Side-chain swaps in a minibinder against a bacterial GmrSD domain

This site posed a mixed chemical problem: a strand edge needed backbone hydrogen-bond partners, while the neighbouring helix and loops set aromatic rings among polar and charged groups. The target was a bacterial GmrSD restriction endonuclease N-terminal domain-containing protein, and the binder had 81 residues. All structures and binding effects here were computed, so experiments might show something different.

Target sequence: MKFSDIKPYTKDGNYRVHHPLKYLKSTIETYIEEGLQLNPDFQRGHVWTEEQQVKFVEHLLRGGKTTPVYLNQKGWMKKPEGEFVCVDGLQRITACLRFLNNEIPVFGHFLGEYEDSLSNLIALEFVINDLPTKKDVLKWYIELNTGGTVHSEEEIARVKNMLNELEAAG

Starting binder: GREYDSLIEEVEEAERVVRRAVEVLELEDGDEVVLIVIPPDGAEFIAEFRGGAEALERVLRRLLKSAGAERASVEVIVRKR

Predicted starting complex, target first:
Amino acid sequence: MKFSDIKPYTKDGNYRVHHPLKYLKSTIETYIEEGLQLNPDFQRGHVWTEEQQVKFVEHLLRGGKTTPVYLNQKGWMKKPEGEFVCVDGLQRITACLRFLNNEIPVFGHFLGEYEDSLSNLIALEFVINDLPTKKDVLKWYIELNTGGTVHSEEEIARVKNMLNELEAAG
Amino acid sequence: GREYDSLIEEVEEAERVVRRAVEVLELEDGDEVVLIVIPPDGAEFIAEFRGGAEALERVLRRLLKSAGAERASVEVIVRKR
Repeated sequence: MKFSDIKPYTKDGNYRVHHPLKYLKSTIETYIEEGLQLNPDFQRGHVWTEEQQVKFVEHLLRGGKTTPVYLNQKGWMKKPEGEFVCVDGLQRITACLRFLNNEIPVFGHFLGEYEDSLSNLIALEFVINDLPTKKDVLKWYIELNTGGTVHSEEEIARVKNMLNELEAAG
Repeated sequence: GREYDSLIEEVEEAERVVRRAVEVLELEDGDEVVLIVIPPDGAEFIAEFRGGAEALERVLRRLLKSAGAERASVEVIVRKR
């Protein structure tokens, strides 16, 4: 068996990109201008509390490992077409943007109260796939959240129900 | 892998940088690419992807726009498949 015989989640591959935290706002604005939907209908309905948001940003600022933000854009390698969607990571993005916008305190301080600048080394990893259909995206979401990402059983069940409805309709 | 470096002073220069990178690195569809964009403050946008000139230009333009910089250092590293 060759490694190249292993079927990836995408035919043409995906790409990984590290976006420095200090540039996250402009990065998200750039993606939104390209049609990114941060909160598509299959994105989980669970919203982090402010305490959870603060704890996430504190973890990130200490250099903690974080799960990548997962996006999908059909055809991005050659001719982008169809939906550009955030598959997972809306709450992480939201927490970071709230801190960057001086809306939540982290280690007891709003961004504007810090005397120095954010480290250039603090970044969020984004993974962007080119899956062709909504069904493929929903299947990928389920595998991400059962194969190594912690999510509530309710969130997974909701997405499984959406997938079942799409398969029944088609 | 092979490497190409450039300085960009305007976003419009992205097409030129891609064309030169393609020529120097013999970039083809399916090649593995590492693209690094460094605005003046030294922060690093690092993208890893598989693709040719069209993918490279698209990703480069995204990173340059995300950086919001009129000037950036651009490194392109290609690994042939």

At the start, the binder's third strand paired through the backbones of I46 and E48 with target H18 and R16. Binder P39, D41, A43 and F45 gathered around target Y23, and the binder's second helix stretched from target M77 to S26. Each design was made from the best one so far, called the parent, and compared with it.

Design 1. R62L came out ahead in the prediction and became the parent. On the second helix, arginine had hydrogen-bonded to target Y15 and formed a salt bridge with target E34. Leucine rested against E34 and target W76, while binder R58 took over the salt bridge. A compact nonpolar side chain probably suited these aromatic surroundings better.

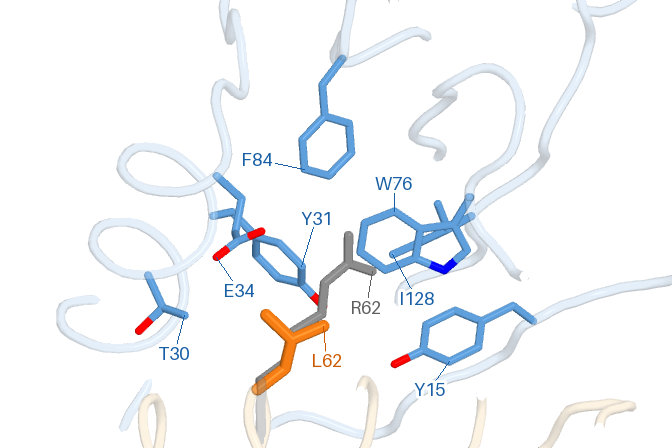
R62L near target Y15, Y31, E34 and W76, with the old side chain gray, the new one orange and target residues blue. In every panel, a dashed line is a polar contact in that particular model; the text counts only contacts that most of the models share.

Design 2. L63E/G68E was predicted to bind better, and both swaps were kept. In the second helix, L63 had only grazed target V17 and H19, whereas E63 hydrogen-bonded to target Y15, H19 and Y31. Loop residue E68 gained contact with target S26, and binder F45 with target H19. A carboxylate among hydroxyl and imidazole donors offered a plausible explanation, although neither swap was tested alone.

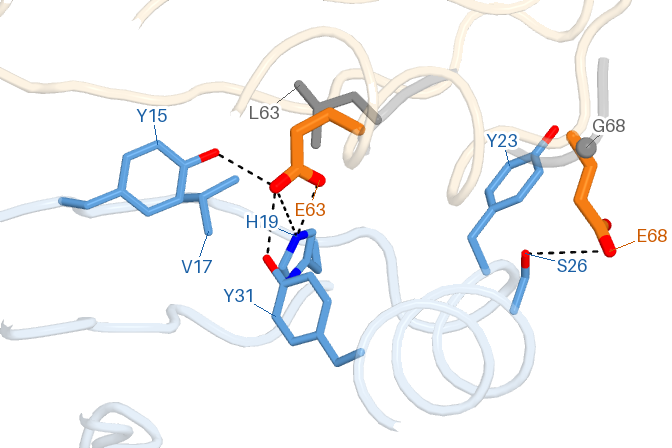
L63E/G68E with target Y15, H19, S26 and Y31.

Design 3. R58F left the prediction about level and was not kept. This helix arginine had bonded to target E34 and the backbone of target W76. Phenylalanine instead lay against target W76, M77 and P80, so nonpolar contact may have offset the lost polar bonds.

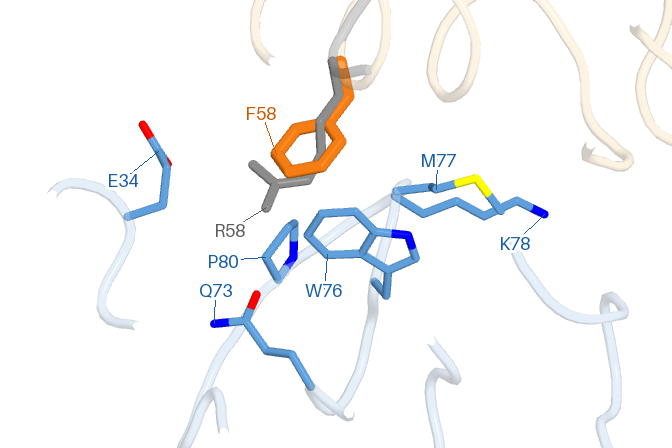
R58F with target E34, W76, M77 and P80.

Design 4. D29E made little difference to predicted binding, and the parent stayed. The loop aspartate had no lasting target contact, and glutamate only brushed target K78. A salt bridge appeared between binder E48 and target R16 without evident benefit.

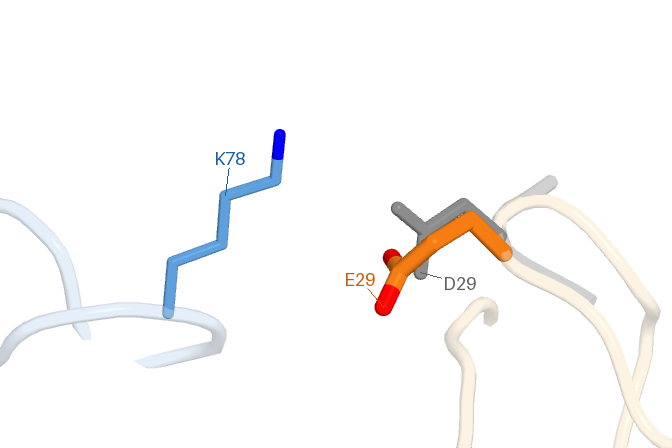
D29E with target K78.

Design 5. A47I/L62M/R81E came out behind in the prediction and was dropped. Strand position 47 still touched target Y15 and V17, position 62 still met target Y31, E34 and W76, and the binder's last residue stayed off the interface. Binder E63 lost its hydrogen bond to Y15, perhaps through crowding, but no single swap could be blamed.

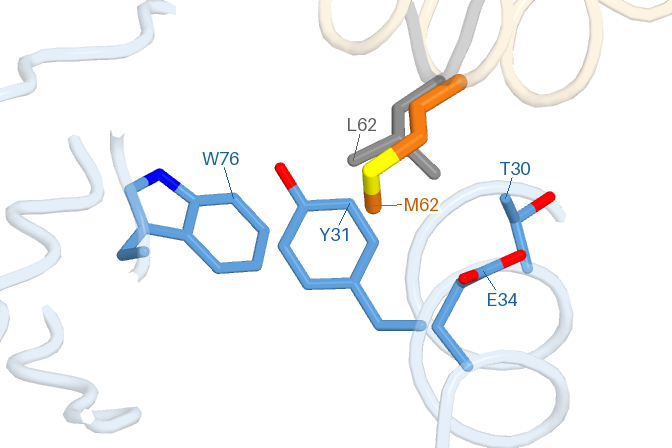
L62M with target T30, Y31, E34 and W76.

Design 6. With A55L, the design was predicted to bind better and became the parent. Both side chains touched target M77 from the second helix, but leucine presumably covered more of the methionine. The salt bridge from binder E48 to target R16 appeared, while binder F49, R58 and L62 shed some packing.

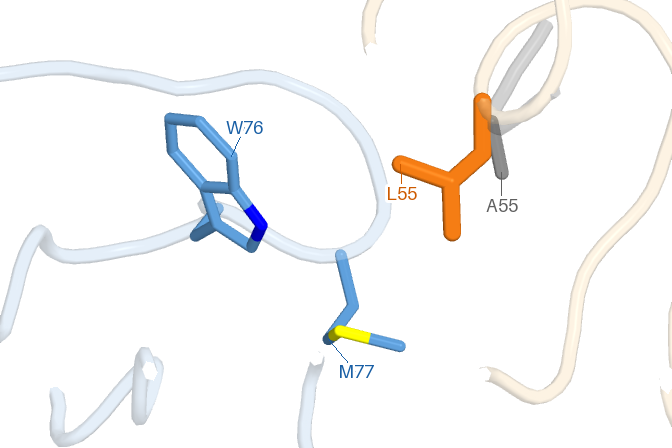
A55L with target W76 and M77.

Design 7. S6A/D29E/A72Q came out ahead in the prediction, and all three swaps were carried forward. Positions 6, in the first strand, and 29 had no persistent target contact before or after. Loop residue Q72 gained a hydrogen bond to target Y23, and binder E68 settled against the same ring. These contacts did not establish which swap mattered.

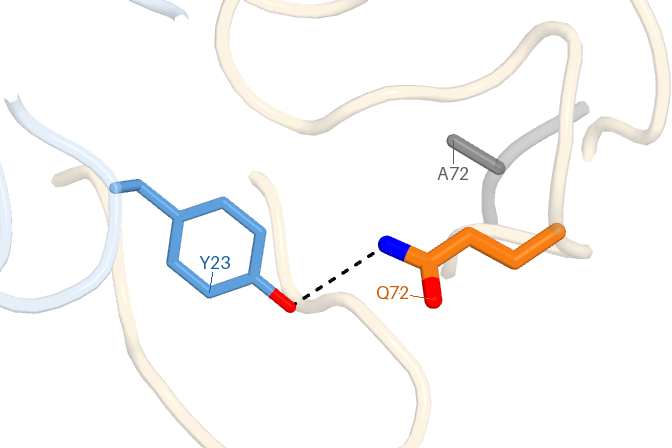
A72Q with target Y23, the old binder laid onto the new pose.

Design 8. A47T was predicted to bind far worse and was discarded. Threonine touched target Y15 and V17 as alanine had, but binder E63 lost its hydrogen bond to target Y31 and its packing against target H19, and binder L62 traded Y31 for target E34. The larger, branched, polar side chain seemed to disturb the neighbouring helix contacts.

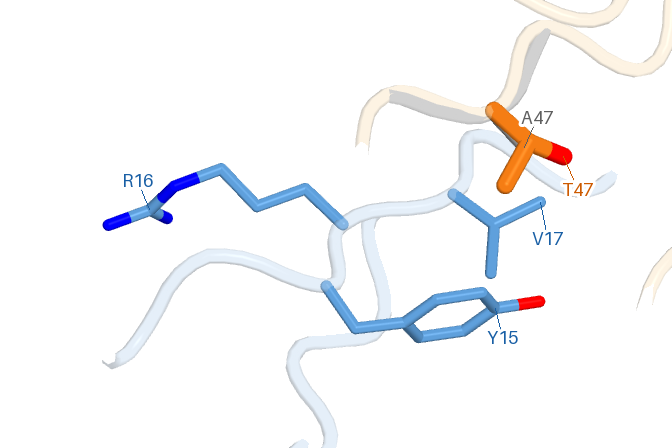
A47T with target Y15, R16 and V17.

Design 9. A43I/A47L/E68T fell far behind in the prediction and was dropped. In the parent, loop residue A43 had fitted against target P20, Y23 and N120, A47 against target Y15 and V17, and E68 against target Y23 and S26. The variant could not be placed reliably, so crowding at the two alanine sites remained a conjecture.

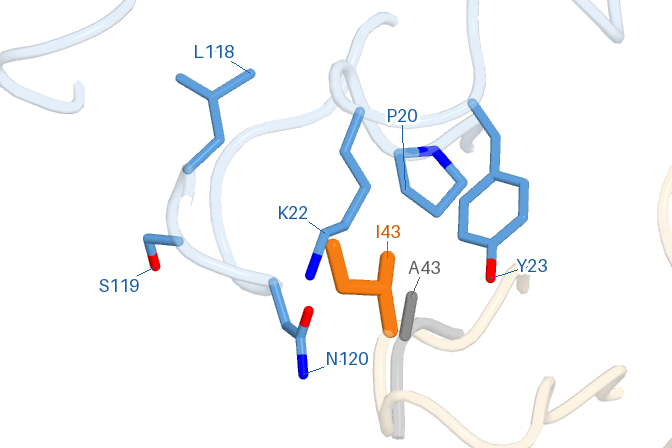
A43I with target P20, Y23 and N120, the variant laid onto the parent's pose.

Design 10. For D41Y/F45G, predicted binding was far worse, and the parent stood. D41 had formed a salt bridge with target K22 and hydrogen bonds with target Y23 and N120, while F45 had covered target H19, P20 and Y23. No dependable complex emerged, plausibly because a charge and a large packing surface disappeared together.

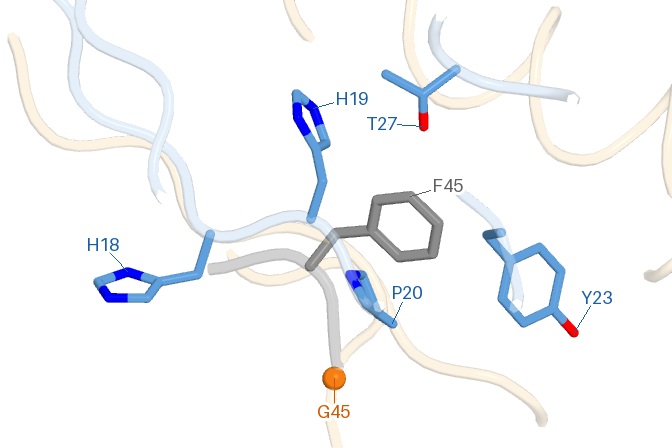
F45G with target H19, P20 and Y23, the variant laid onto the parent's pose.

Design 11. F45W/Q72L was predicted to bind worse and was not kept. Tryptophan retained phenylalanine's partners, while leucine gave up the hydrogen bond to target Y23. Binder E63 lost packing against target H19, and binder E68 left Y23, hydrogen-bonding to target S26 but approaching the like-charged target E29. The bigger ring may have shifted the fit, though it was not tested alone.

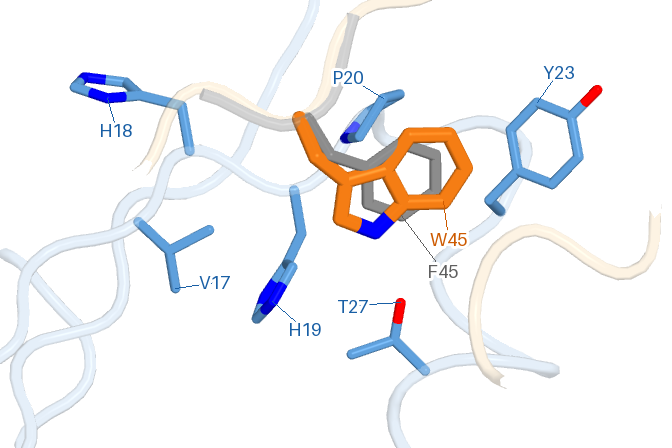
F45W with target H19, P20 and Y23.

Design 12. E48Y/R58M/E68N came out far behind in the prediction and was set aside. E48 had paired with the backbone of target R16, R58 had bonded to the backbones of target W76 and K78, and E68 had touched target Y23 and S26. Methionine could not replace arginine's hydrogen bonds, but neither could the tolerated phenylalanine of design 3. Without a trustworthy bound model, the cause stayed unclear.

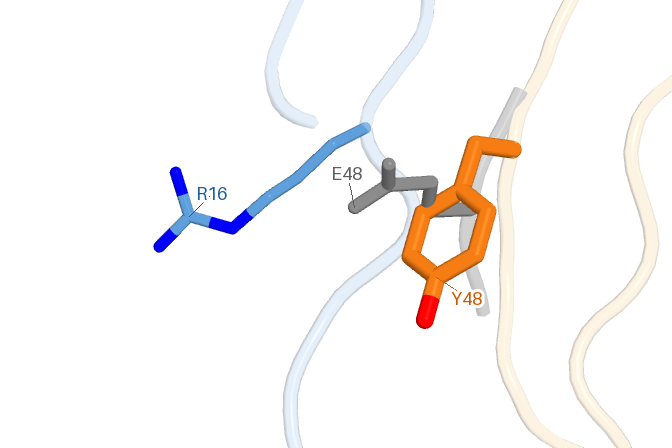
E48Y with target R16, the variant laid onto the parent's pose.

Design 13. R58H/L62R/E63Q was predicted to bind far worse, leaving the parent in place. These helix swaps shortened residue 58, returned a charge to where leucine had met target Y31 and W76, and neutralized the carboxylate facing target Y15, H19 and Y31. Any could have contributed, and the variant's placement was too uncertain to read new contacts.

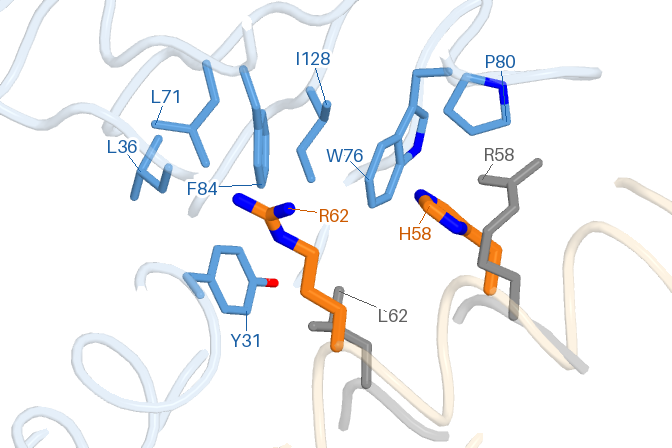
R58H/L62R with target Y31, W76 and P80, the variant laid onto the parent's pose.

Design 14. A43P/F45Y/R58G landed far behind in the prediction and was discarded. No convincing binding mode was found. Proline may have constrained the loop beside target P20, tyrosine added a hydroxyl to the ring facing target H19 and Y23, and glycine removed the side chain reaching target W76 and K78, possibly loosening the helix too.

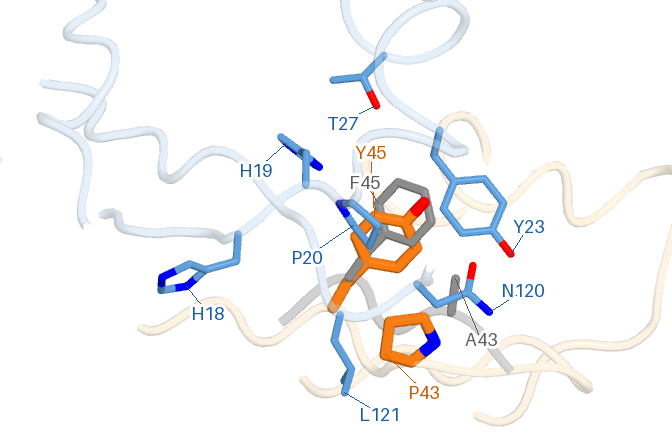
A43P/F45Y with target H19, P20, Y23 and N120.

Design 15. With D41A/A43V/F45S, the design was predicted to bind far worse and was dropped. It lacked both the charge that had paired with target K22 and the ring that had covered target P20 and Y23, and it carried extra bulk at 43. Its position on the target was unresolved, and the three effects could not be separated.

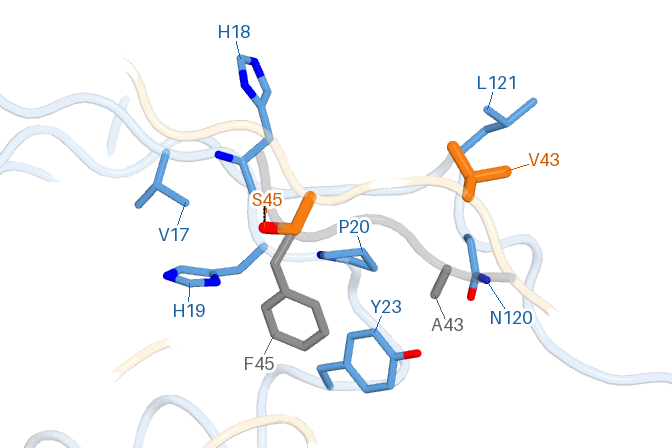
A43V/F45S with target H19, P20, Y23 and N120.

Design 16. Q72I came out about even in the prediction, so the parent remained. Isoleucine made no lasting target contact, and the hydrogen bond to target Y23 vanished, while binder E68 gained one to target S26. The glutamine's bond therefore looked dispensable, which weakened it as an explanation for design 7 and cast suspicion on F45W in design 11.

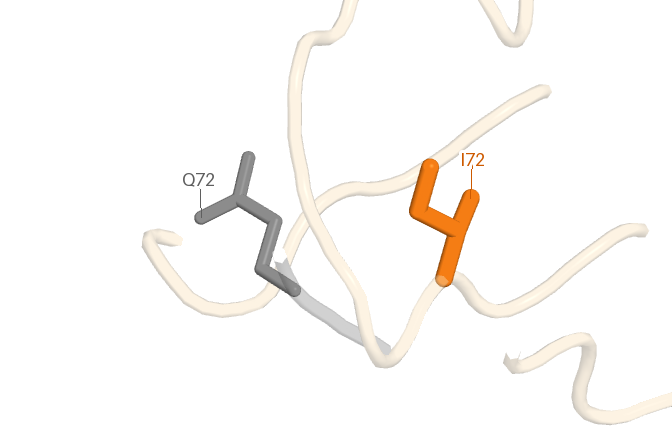
Q72I, the old binder laid onto the new pose, with no target residue near enough to draw.

Design 17. D41E/A43T/Q72L was predicted to bind far worse and was not kept. Glutamate preserved the charge that had faced target K22 but lengthened its reach, threonine enlarged the residue beside target P20 and N120, and leucine could not hydrogen-bond to target Y23. With no reliable complex to inspect, a poor fit at 41 or 43 was only an inference.

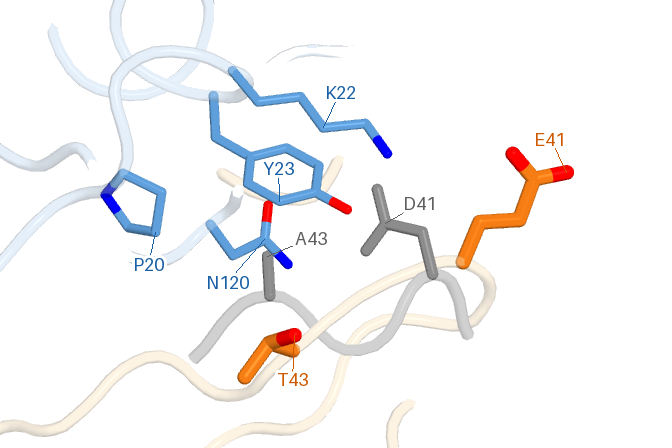
D41E/A43T with target P20, K22, Y23 and N120.

The best overall was design 7, carrying S6A/D29E/A55L/R62L/L63E/G68E/A72Q. It was predicted to bind far better than the start, and its interface was modelled with confidence.

Final binder: GREYDALIEEVEEAERVVRRAVEVLELEEGDEVVLIVIPPDGAEFIAEFRGGAELLERVLRLELKSAEAERQSVEVIVRKR

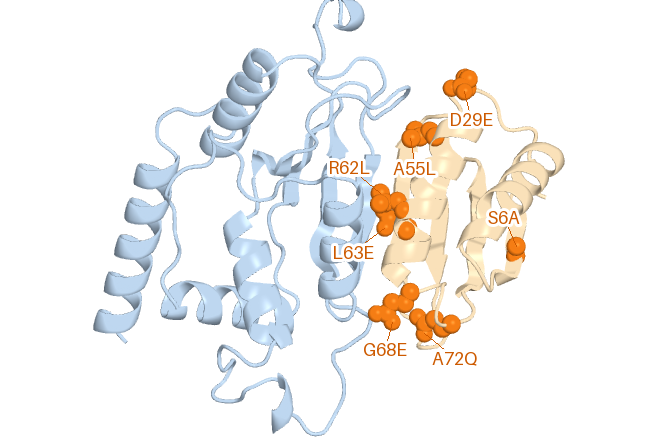
The final complex, with the target pale blue, the binder pale orange and side chains that differ from the start as orange spheres.

The predictions favored a binder whose strand paired with target R16 and H18, with alanine at 47 against target Y15 and V17. Around target P20, K22 and Y23, they favored a short acid at binder 41, alanine at 43 and phenylalanine at 45, although these were only changed in combinations. Along the binder's helix, they favored leucine at 55 against target M77, leucine at 62 against target Y31 and W76, and probably glutamate at 63 among target Y15, H19 and Y31. Binder positions 58 and 72 each tolerated a nonpolar replacement. The predictions argued against threonine at 47 and arginine at 62 and, less directly, against extra bulk at 43 or 47, replacing F45, or removing the charge at 41 or 63.